Client: The target is an (S)-ureidoglycine aminohydrolase cupin domain-containing protein from Kineococcus.

Target sequence: MSWYAGNADLDGADDGGWFFGRFMAGRVPALTSDEVEVKWARLAPGSRDDRWSGPEPQTSLVVLVSGSQRLVFREGEAHLCRPGDYVVWFPGDEHTWQSSETEETTTITVRWPSAVE

Starting minibinder: DRALDDEGVNRLFDSLERMPSPRARAIVVAVLLEALRLREASDDDGDDAGGLSEDERRRFARRLRRFQ

Modelled complex:
């Protein structure tokens, strides 16, 4: 099979929007990768996670498609407020986040590597 | 509020260079290039409103395209 088509909301439903990566092994081979993982998130107004993420081994990138999102790091914060705004963070960086209180927020997140250990 | 400083940019490109698969790296590069395209499309209201300058965005995009 030389191609695959799907829907990120449906494919990511069981994993909080993560639809591509190592965690797909044994479920959908076409969406499996050890090297990169991808999340598509549609966040309801007022969505947030005030729990610190803990240190992660990946380099991470989030891009705002629409809405807004604030990411809070130990030593500062990034406010994504226009389409195409992004933030990158590195292994060991911890964060919390809050999305727009007034509209749905759509983001794409990419982290690498997907397989760790 | 922060944007990547010079050290952060170098860490990002070092991380991209160390990825084991050109295909996986191309995915990350494609997402970054799409972020830049989305930003340009949203700037039709006027001048750059406090983000990267047009010149800075072009230099960043050229560096990214070297991985494609």
């Amino acid at each position: 099979m030389s191609w695959y088509a799907g829907n990120a909301d449906l494919d990511g439903a069981d994993d909080g929007g993560w639809f591509f990566g190592r965690f797909m092994a044994g479920r959908v081979p076409a969406l499996t990768s050890d090297e990169v993982e991808v999340k598509w998130a549609r966040l309801a107004p007022g969505s947030r996670d005030d729990r610190w993420s803990g240190p992660e081994p990946q380099t991470s990138l989030v891009v705002l498609v629409s809405g807004s999102q604030r990411l809070v790091f130990r030593e500062g914060e990034a406010h994504l407020c226009r389409p195409g705004d992004y933030v990158v963070w590195f292994p060991g960086d911890e964060h919390t986040w809050q999305s727009s209180e007034t509209e749905e927020t759509t983001t794409i997140t990419v982290r690498w590597p997907s397989a760790v250990e | 509020d922060r944007a990547l400083d010079d050290e952060g940019v170098n860490r990002l490109f070092d991380s991209l260079e160390r990825m084991p698969s050109p295909r996986a790296r191309a995915i990350v590069v494609a997402v970054l290039l799409e972020a830049l395209r989305l930003r340009e499309a949203s700037d039709d209201d006027g001048d750059d409103a406090g983000g990267l300058s047009e010149d800075e965005r072009r230099r960043f995009a050229r560096r990214l395209r070297r991985f494609q």

Consultant: Every structure and every effect on binding here comes from computation, not experiment.

Client: With histidine in place of Ala35 and aspartate in place of Ala49, is the binder predicted to hold more tightly or more loosely?

Consultant: Much more loosely, with no reliable pose. Ala35, in the binder's second helix, sits against the target's Val63 and Gly84, while Ala49 only grazes the target's Arg82. A bulky, polar ring may not fit at 35, though the mutations aren't tested separately. The starting sequence remains the working design.

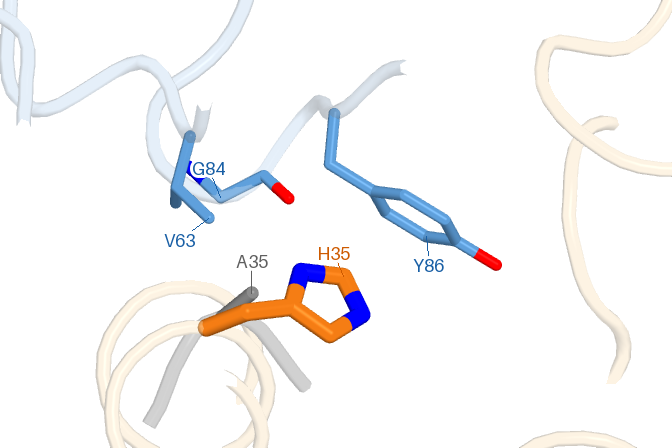
Histidine in place of Ala35 near the target's Val63, Gly84 and Tyr86, with the old side chain gray, the new one orange and target residues blue. These views use one predicted model apiece and draw its polar contacts as dashes; the discussion ignores those that don't recur across predictions.

Client: Might glutamate in place of Arg2 and tyrosine in place of Phe60 be expected to bind more poorly?

Consultant: Yes, poorer binding is expected, so neither stays. Phe60, in the third helix, rests on the target's Tyr86, and tyrosine makes a hydrogen bond there instead. But Glu2 brings negative charge near the target's Asp85, and that repulsion may outweigh any benefit.

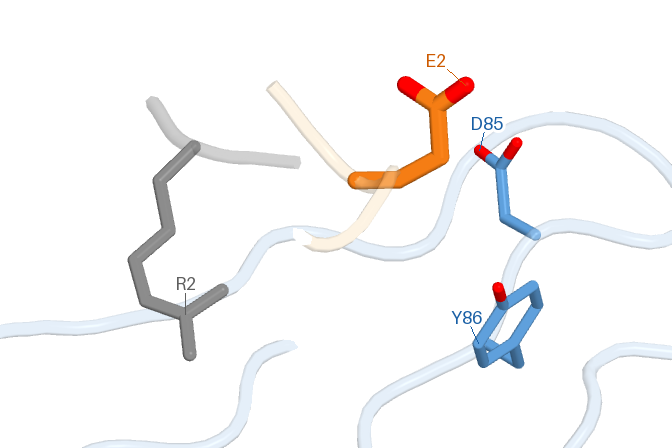
Glutamate in place of Arg2 near the target's Asp85 and Tyr86, with the old binder laid onto the new pose.

Client: What would you expect from isoleucine in place of Ala49 and tryptophan in place of Phe60?

Consultant: Probably weaker binding, and both are dropped. Ile49 loses the faint touch on the target's Arg82, while Trp60 still leans on the target's Tyr86. The larger ring finds no new partner, but the contacts don't really explain the loss.

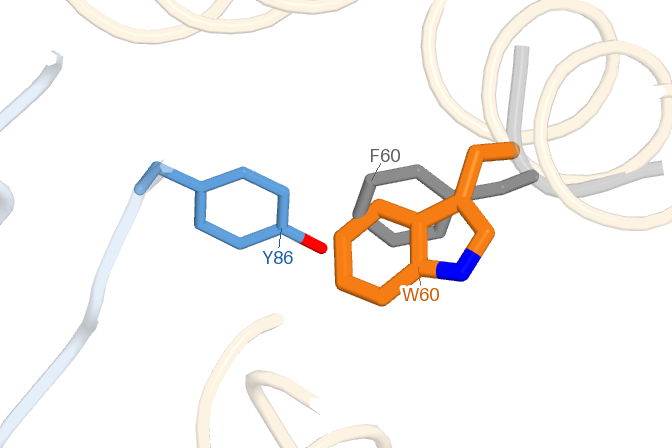
Tryptophan in place of Phe60 beside the target's Tyr86.

Client: Phenylalanine in place of Leu38 and histidine in place of Arg39: stronger or weaker?

Consultant: Far weaker, by prediction, and no dependable pose emerges. Leu38 covers the target's Pro83 and Gly84, and Arg39 forms a salt bridge with the target's Asp85. Histidine is shorter and mostly uncharged, so it probably can't keep that bridge, and phenylalanine may crowd the neighboring turn.

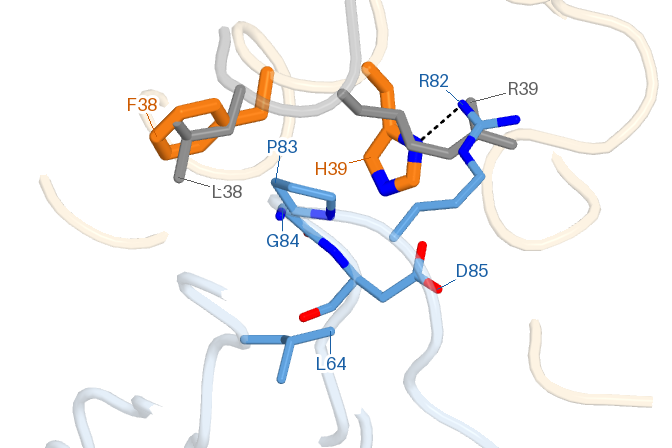
Phenylalanine in place of Leu38 and histidine in place of Arg39, by the target's Arg82, Pro83, Gly84 and Asp85.

Client: True or false: tyrosine in place of Leu4 and leucine in place of Ala24 would cost some binding.

Consultant: True, a large loss is predicted, and the binder's placement becomes uncertain. Leu4, in the opening loop, contacts the target's Val88. Ala24, in the second helix, lies against the target's Glu35 and Val36, where leucine may lack room. Either mutation could contribute.

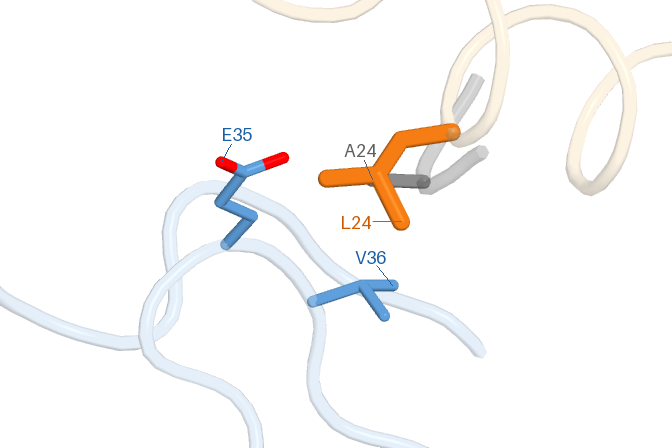
Leucine in place of Ala24 near the target's Glu35 and Val36.

Client: Does arginine in place of Leu4, with aspartate in place of Glu54, tighten or loosen binding?

Consultant: Neither; predicted binding is about the same, and the working design stands. Arg4 gives up the contact with the target's Val88, and position 54 stays off the interface. So Leu4 looks dispensable, which points suspicion toward position 24 in the previous candidate.

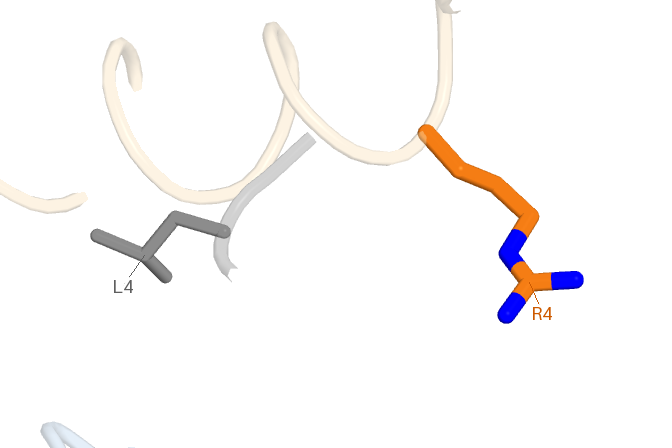
Arginine in place of Leu4, with the old binder laid onto the new pose and no target residue close enough to draw.

Client: Should phenylalanine in place of Ile27 and alanine in place of Val31 bind more poorly?

Consultant: Yes, far poorer binding is expected, without a credible pose. Ile27 meets the target's Phe20, and Val31 nestles against the target's Leu61 and Val110. Enlarging one side chain while shrinking the other plausibly spoils the second helix's fit to this hydrophobic surface.

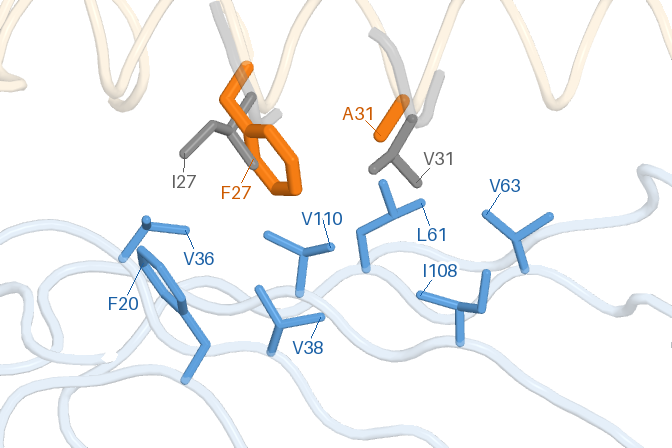
Phenylalanine in place of Ile27 and alanine in place of Val31, among target residues including Phe20, Leu61 and Val110.

Client: What would isoleucine in place of Arg11 and tryptophan in place of Ser42 do?

Consultant: Probably weaken binding greatly. Ile11 keeps the contact with the target's Phe90, and Trp42 adds the target's Arg82 to serine's contact with Pro83. Elsewhere, though, the binder's Ser15 loses its hydrogen bond to the target's Thr59, and the binder's Leu32 leaves the target's Tyr86. The pair may shift the whole binder, and it is dropped.

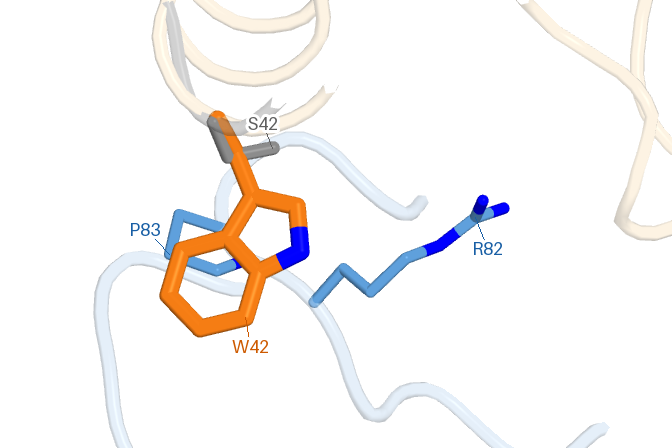
Tryptophan in place of Ser42 by the target's Arg82 and Pro83.

Client: Stronger or weaker with leucine in place of Met19 and lysine in place of Pro20?

Consultant: Stronger, in the predictions. Both sit in the loop between the first two helices. Leu19 keeps methionine's contact with the target's Trp112 and also reaches the target's Glu35. Pro20 simply rested against that glutamate, whereas Lys20 hydrogen-bonds to it through the backbone. Proline has no amide hydrogen to donate, so the gain may owe more to backbone than to charge, though neither mutation is isolated.

Nearby, the binder's Ser15 engages the target's Thr59 and Trp112 more fully, and the binder's Arg23 settles against the target's Phe20. Contacts with the target's Val88 and Tyr86 are lost. This candidate becomes the working design.

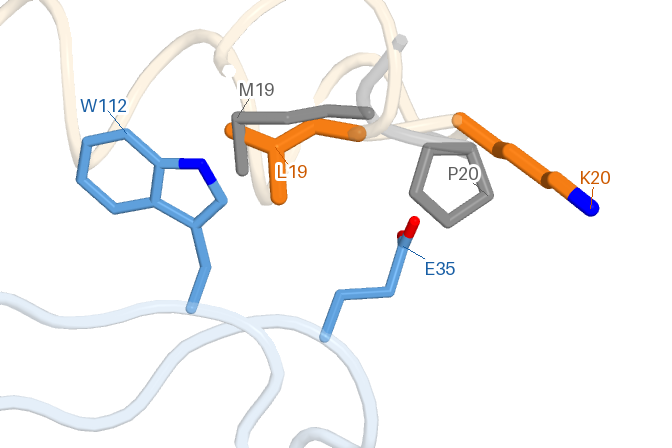
Leucine in place of Met19 and lysine in place of Pro20, beside the target's Glu35 and Trp112.

Client: True or false: asparagine in place of Arg23 and lysine in place of Leu32 would cost binding.

Consultant: True, the predicted loss is large, and no pose is trustworthy. Besides touching the target's Phe20, Arg23 hydrogen-bonds to the backbone of the target's Ala30 and Thr32, probably beyond asparagine's reach. Lysine, meanwhile, would put a charge where Leu32 meets the target's hydrophobic Leu61.

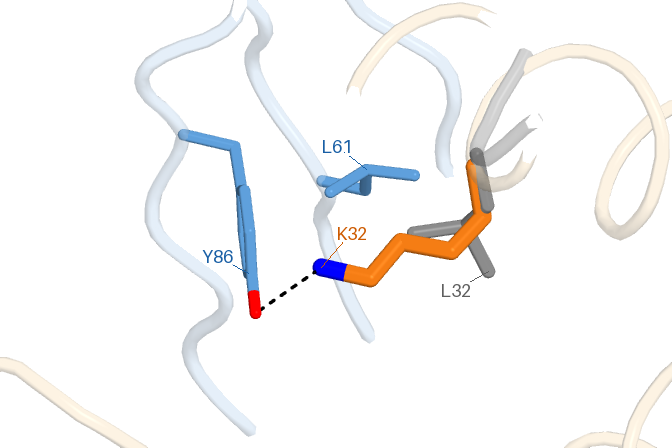
Lysine in place of Leu32 near the target's Leu61 and Tyr86.

Client: Is binding tighter or looser with alanine in place of Arg2 and glutamine in place of Gly8?

Consultant: Neither; it is modelled as about equal, so nothing is carried forward. Position 2 has no lasting contact either way, and position 8 only brushes the target's Phe90. The binder's Leu4 and Ser42 pick up the target's Tyr86 and Pro83 respectively, without evident benefit.

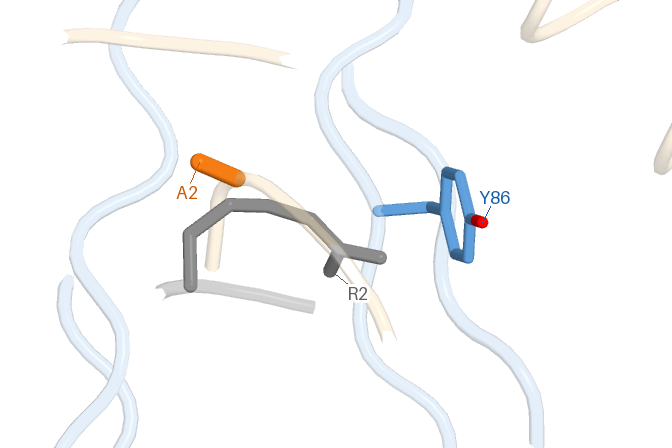
Alanine in place of Arg2, shown with the target's Tyr86.

Client: Might glutamine in place of Arg2 and leucine in place of Ala35 bind more poorly?

Consultant: Yes, much poorer binding is expected. Gln2 merely skims the target's Glu77. Leu35 keeps the target's Val63 but trades Gly84 for Tyr86. Since losing Arg2 is tolerated in the previous candidate, and histidine at 35 also accompanies a large loss, I infer that the helix needs a small residue here to lie close.

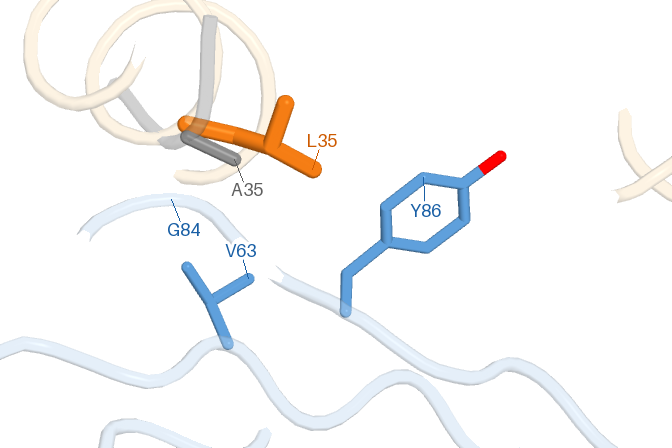
Leucine in place of Ala35 among the target's Val63, Gly84 and Tyr86.

Client: What do you expect from glycine in place of Ala3 and alanine in place of Asp45?

Consultant: Probably no change in binding, and the working design stays. Gly3 loses a marginal touch on the target's Tyr86, and position 45 has no regular partner before or after. Both loop positions seem peripheral.

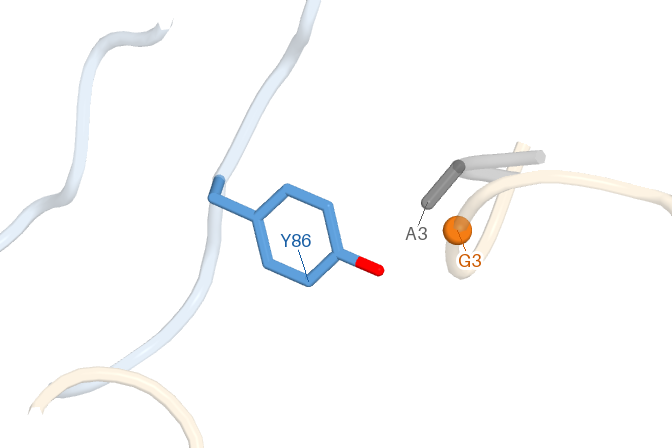
Glycine in place of Ala3, shown with the target's Tyr86.

Client: Tyrosine in place of Val28 and arginine in place of Gly51: stronger or weaker?

Consultant: Much weaker by prediction, with the pose left unresolved. Val28 fits against the target's Trp112, and tyrosine may be too large for that space. Gly51 makes no lasting contact, although replacing it could restrict its loop.

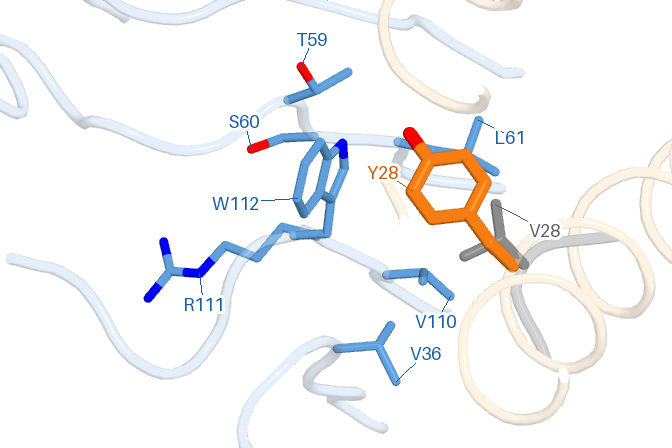
Tyrosine in place of Val28 among target residues including Val36, Leu61, Val110 and Trp112.

Client: True or false: isoleucine in place of Arg23 and glutamate in place of Asp47 would cost binding.

Consultant: True, a loss is predicted, so both are dropped. Ile23 abandons the target's Phe20 and the backbone of its Ala30 and Thr32, and the binder's Ser21 loses a hydrogen bond to the target's Glu35. Glu47 sheds only a faint touch on the target's Arg82. As with asparagine, the likely problem is losing arginine's long, hydrogen-bonding side chain.

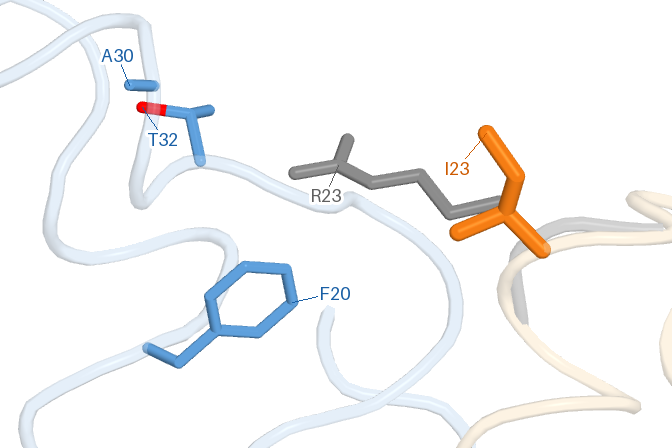
Isoleucine in place of Arg23 near the target's Phe20, Ala30 and Thr32.

Client: Tighter or looser with arginine in place of Ala24 and tryptophan in place of Leu32?

Consultant: Far looser, the predictions say, with no convincing pose. Ala24 adjoins the target's Glu35, so arginine might seem attractive, but like leucine it may be too big. Tryptophan could likewise overfill the space where Leu32 meets the target's Leu61. The two effects can't be separated.

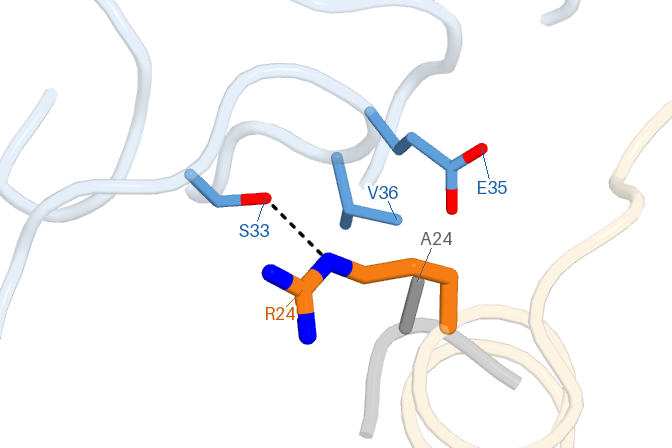
Arginine in place of Ala24 near the target's Ser33, Glu35 and Val36.

Client: Would serine in place of Asp1 and methionine in place of Leu52 be expected to bind more poorly?

Consultant: No; it should bind better, and it becomes the working design. Ser1 just reaches the target's His79, where aspartate had no regular contact, and Met52 grazes the target's Tyr86 as leucine did. Removing negative charge near the target's Asp85 might help, but these faint contacts don't explain the gain.

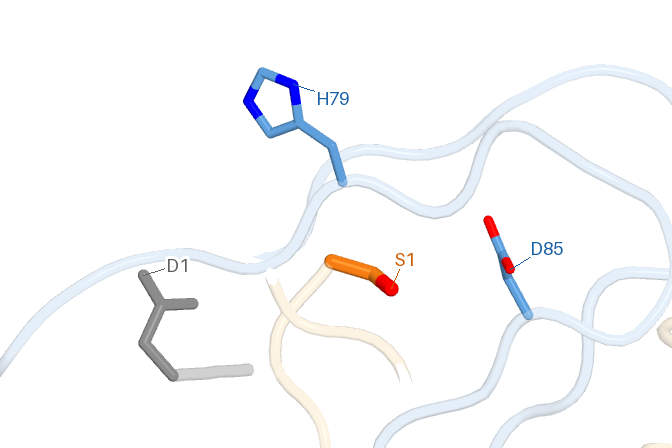
Serine in place of Asp1 near the target's His79 and Asp85, with the old binder laid onto the new pose.

Client: What would phenylalanine in place of Glu34 and leucine in place of Gln68 do?

Consultant: Probably nothing to binding, so neither is kept. Phe34 gains a hydrophobic contact with the target's Ile108, which glutamate lacked, while position 68 stays clear of the target. An added contact evidently needn't improve the prediction.

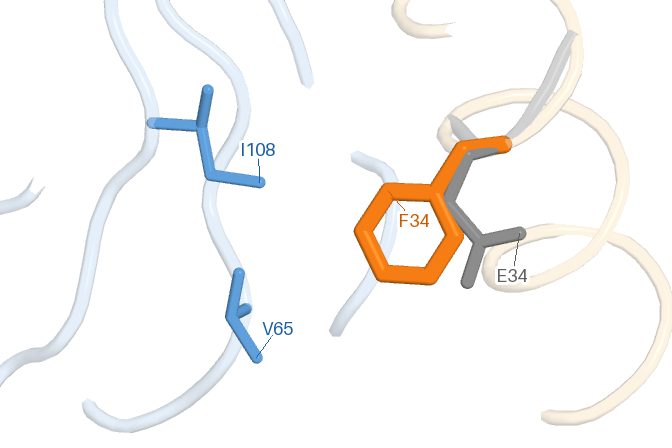
Phenylalanine in place of Glu34 near the target's Val65 and Ile108.

Client: Which design is best overall?

Consultant: The one with serine in place of Asp1, leucine in place of Met19, lysine in place of Pro20 and methionine in place of Leu52. It is predicted to bind far better than the start, with a confidently modelled interface.

Final sequence: SRALDDEGVNRLFDSLERLKSPRARAIVVAVLLEALRLREASDDDGDDAGGMSEDERRRFARRLRRFQ

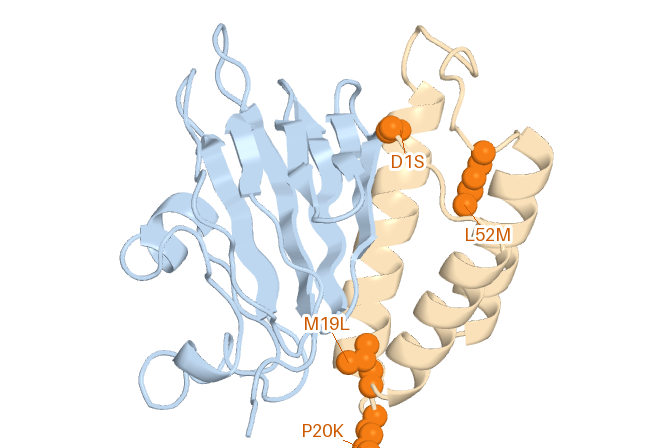
The final complex, with the target pale blue, the binder pale orange and side chains that differ from the start as orange spheres.

Client: What does this target want from a binder?

Consultant: The predictions favor a closely fitted hydrophobic face. The binder's Leu12, Leu16, Leu19 and Val28 surround the target's Trp112, and the binder's Ile27, Val31, Leu32 and Leu38 extend the aliphatic surface across the target's Phe20, Leu61, Val110 and Pro83. Binder positions 24 and 35 seem to need something as small as alanine.

Polar anchors border that face. The binder's Ser15 hydrogen-bonds to the target's Thr59 and Trp112, the binder's loop at 20 and 21 to the target's Glu35, and the binder's Arg23 to the target's backbone. The binder's Arg39 and Asp48 form salt bridges with the target's Asp85 and Arg82 respectively.

Because the mutations come in pairs, individual lessons are inferences. Still, the predictions favor avoiding proline at binder position 20, shorter residues at 23 and 39, extra negative charge near the target's Asp85, and bulk or charge within the second helix's hydrophobic face.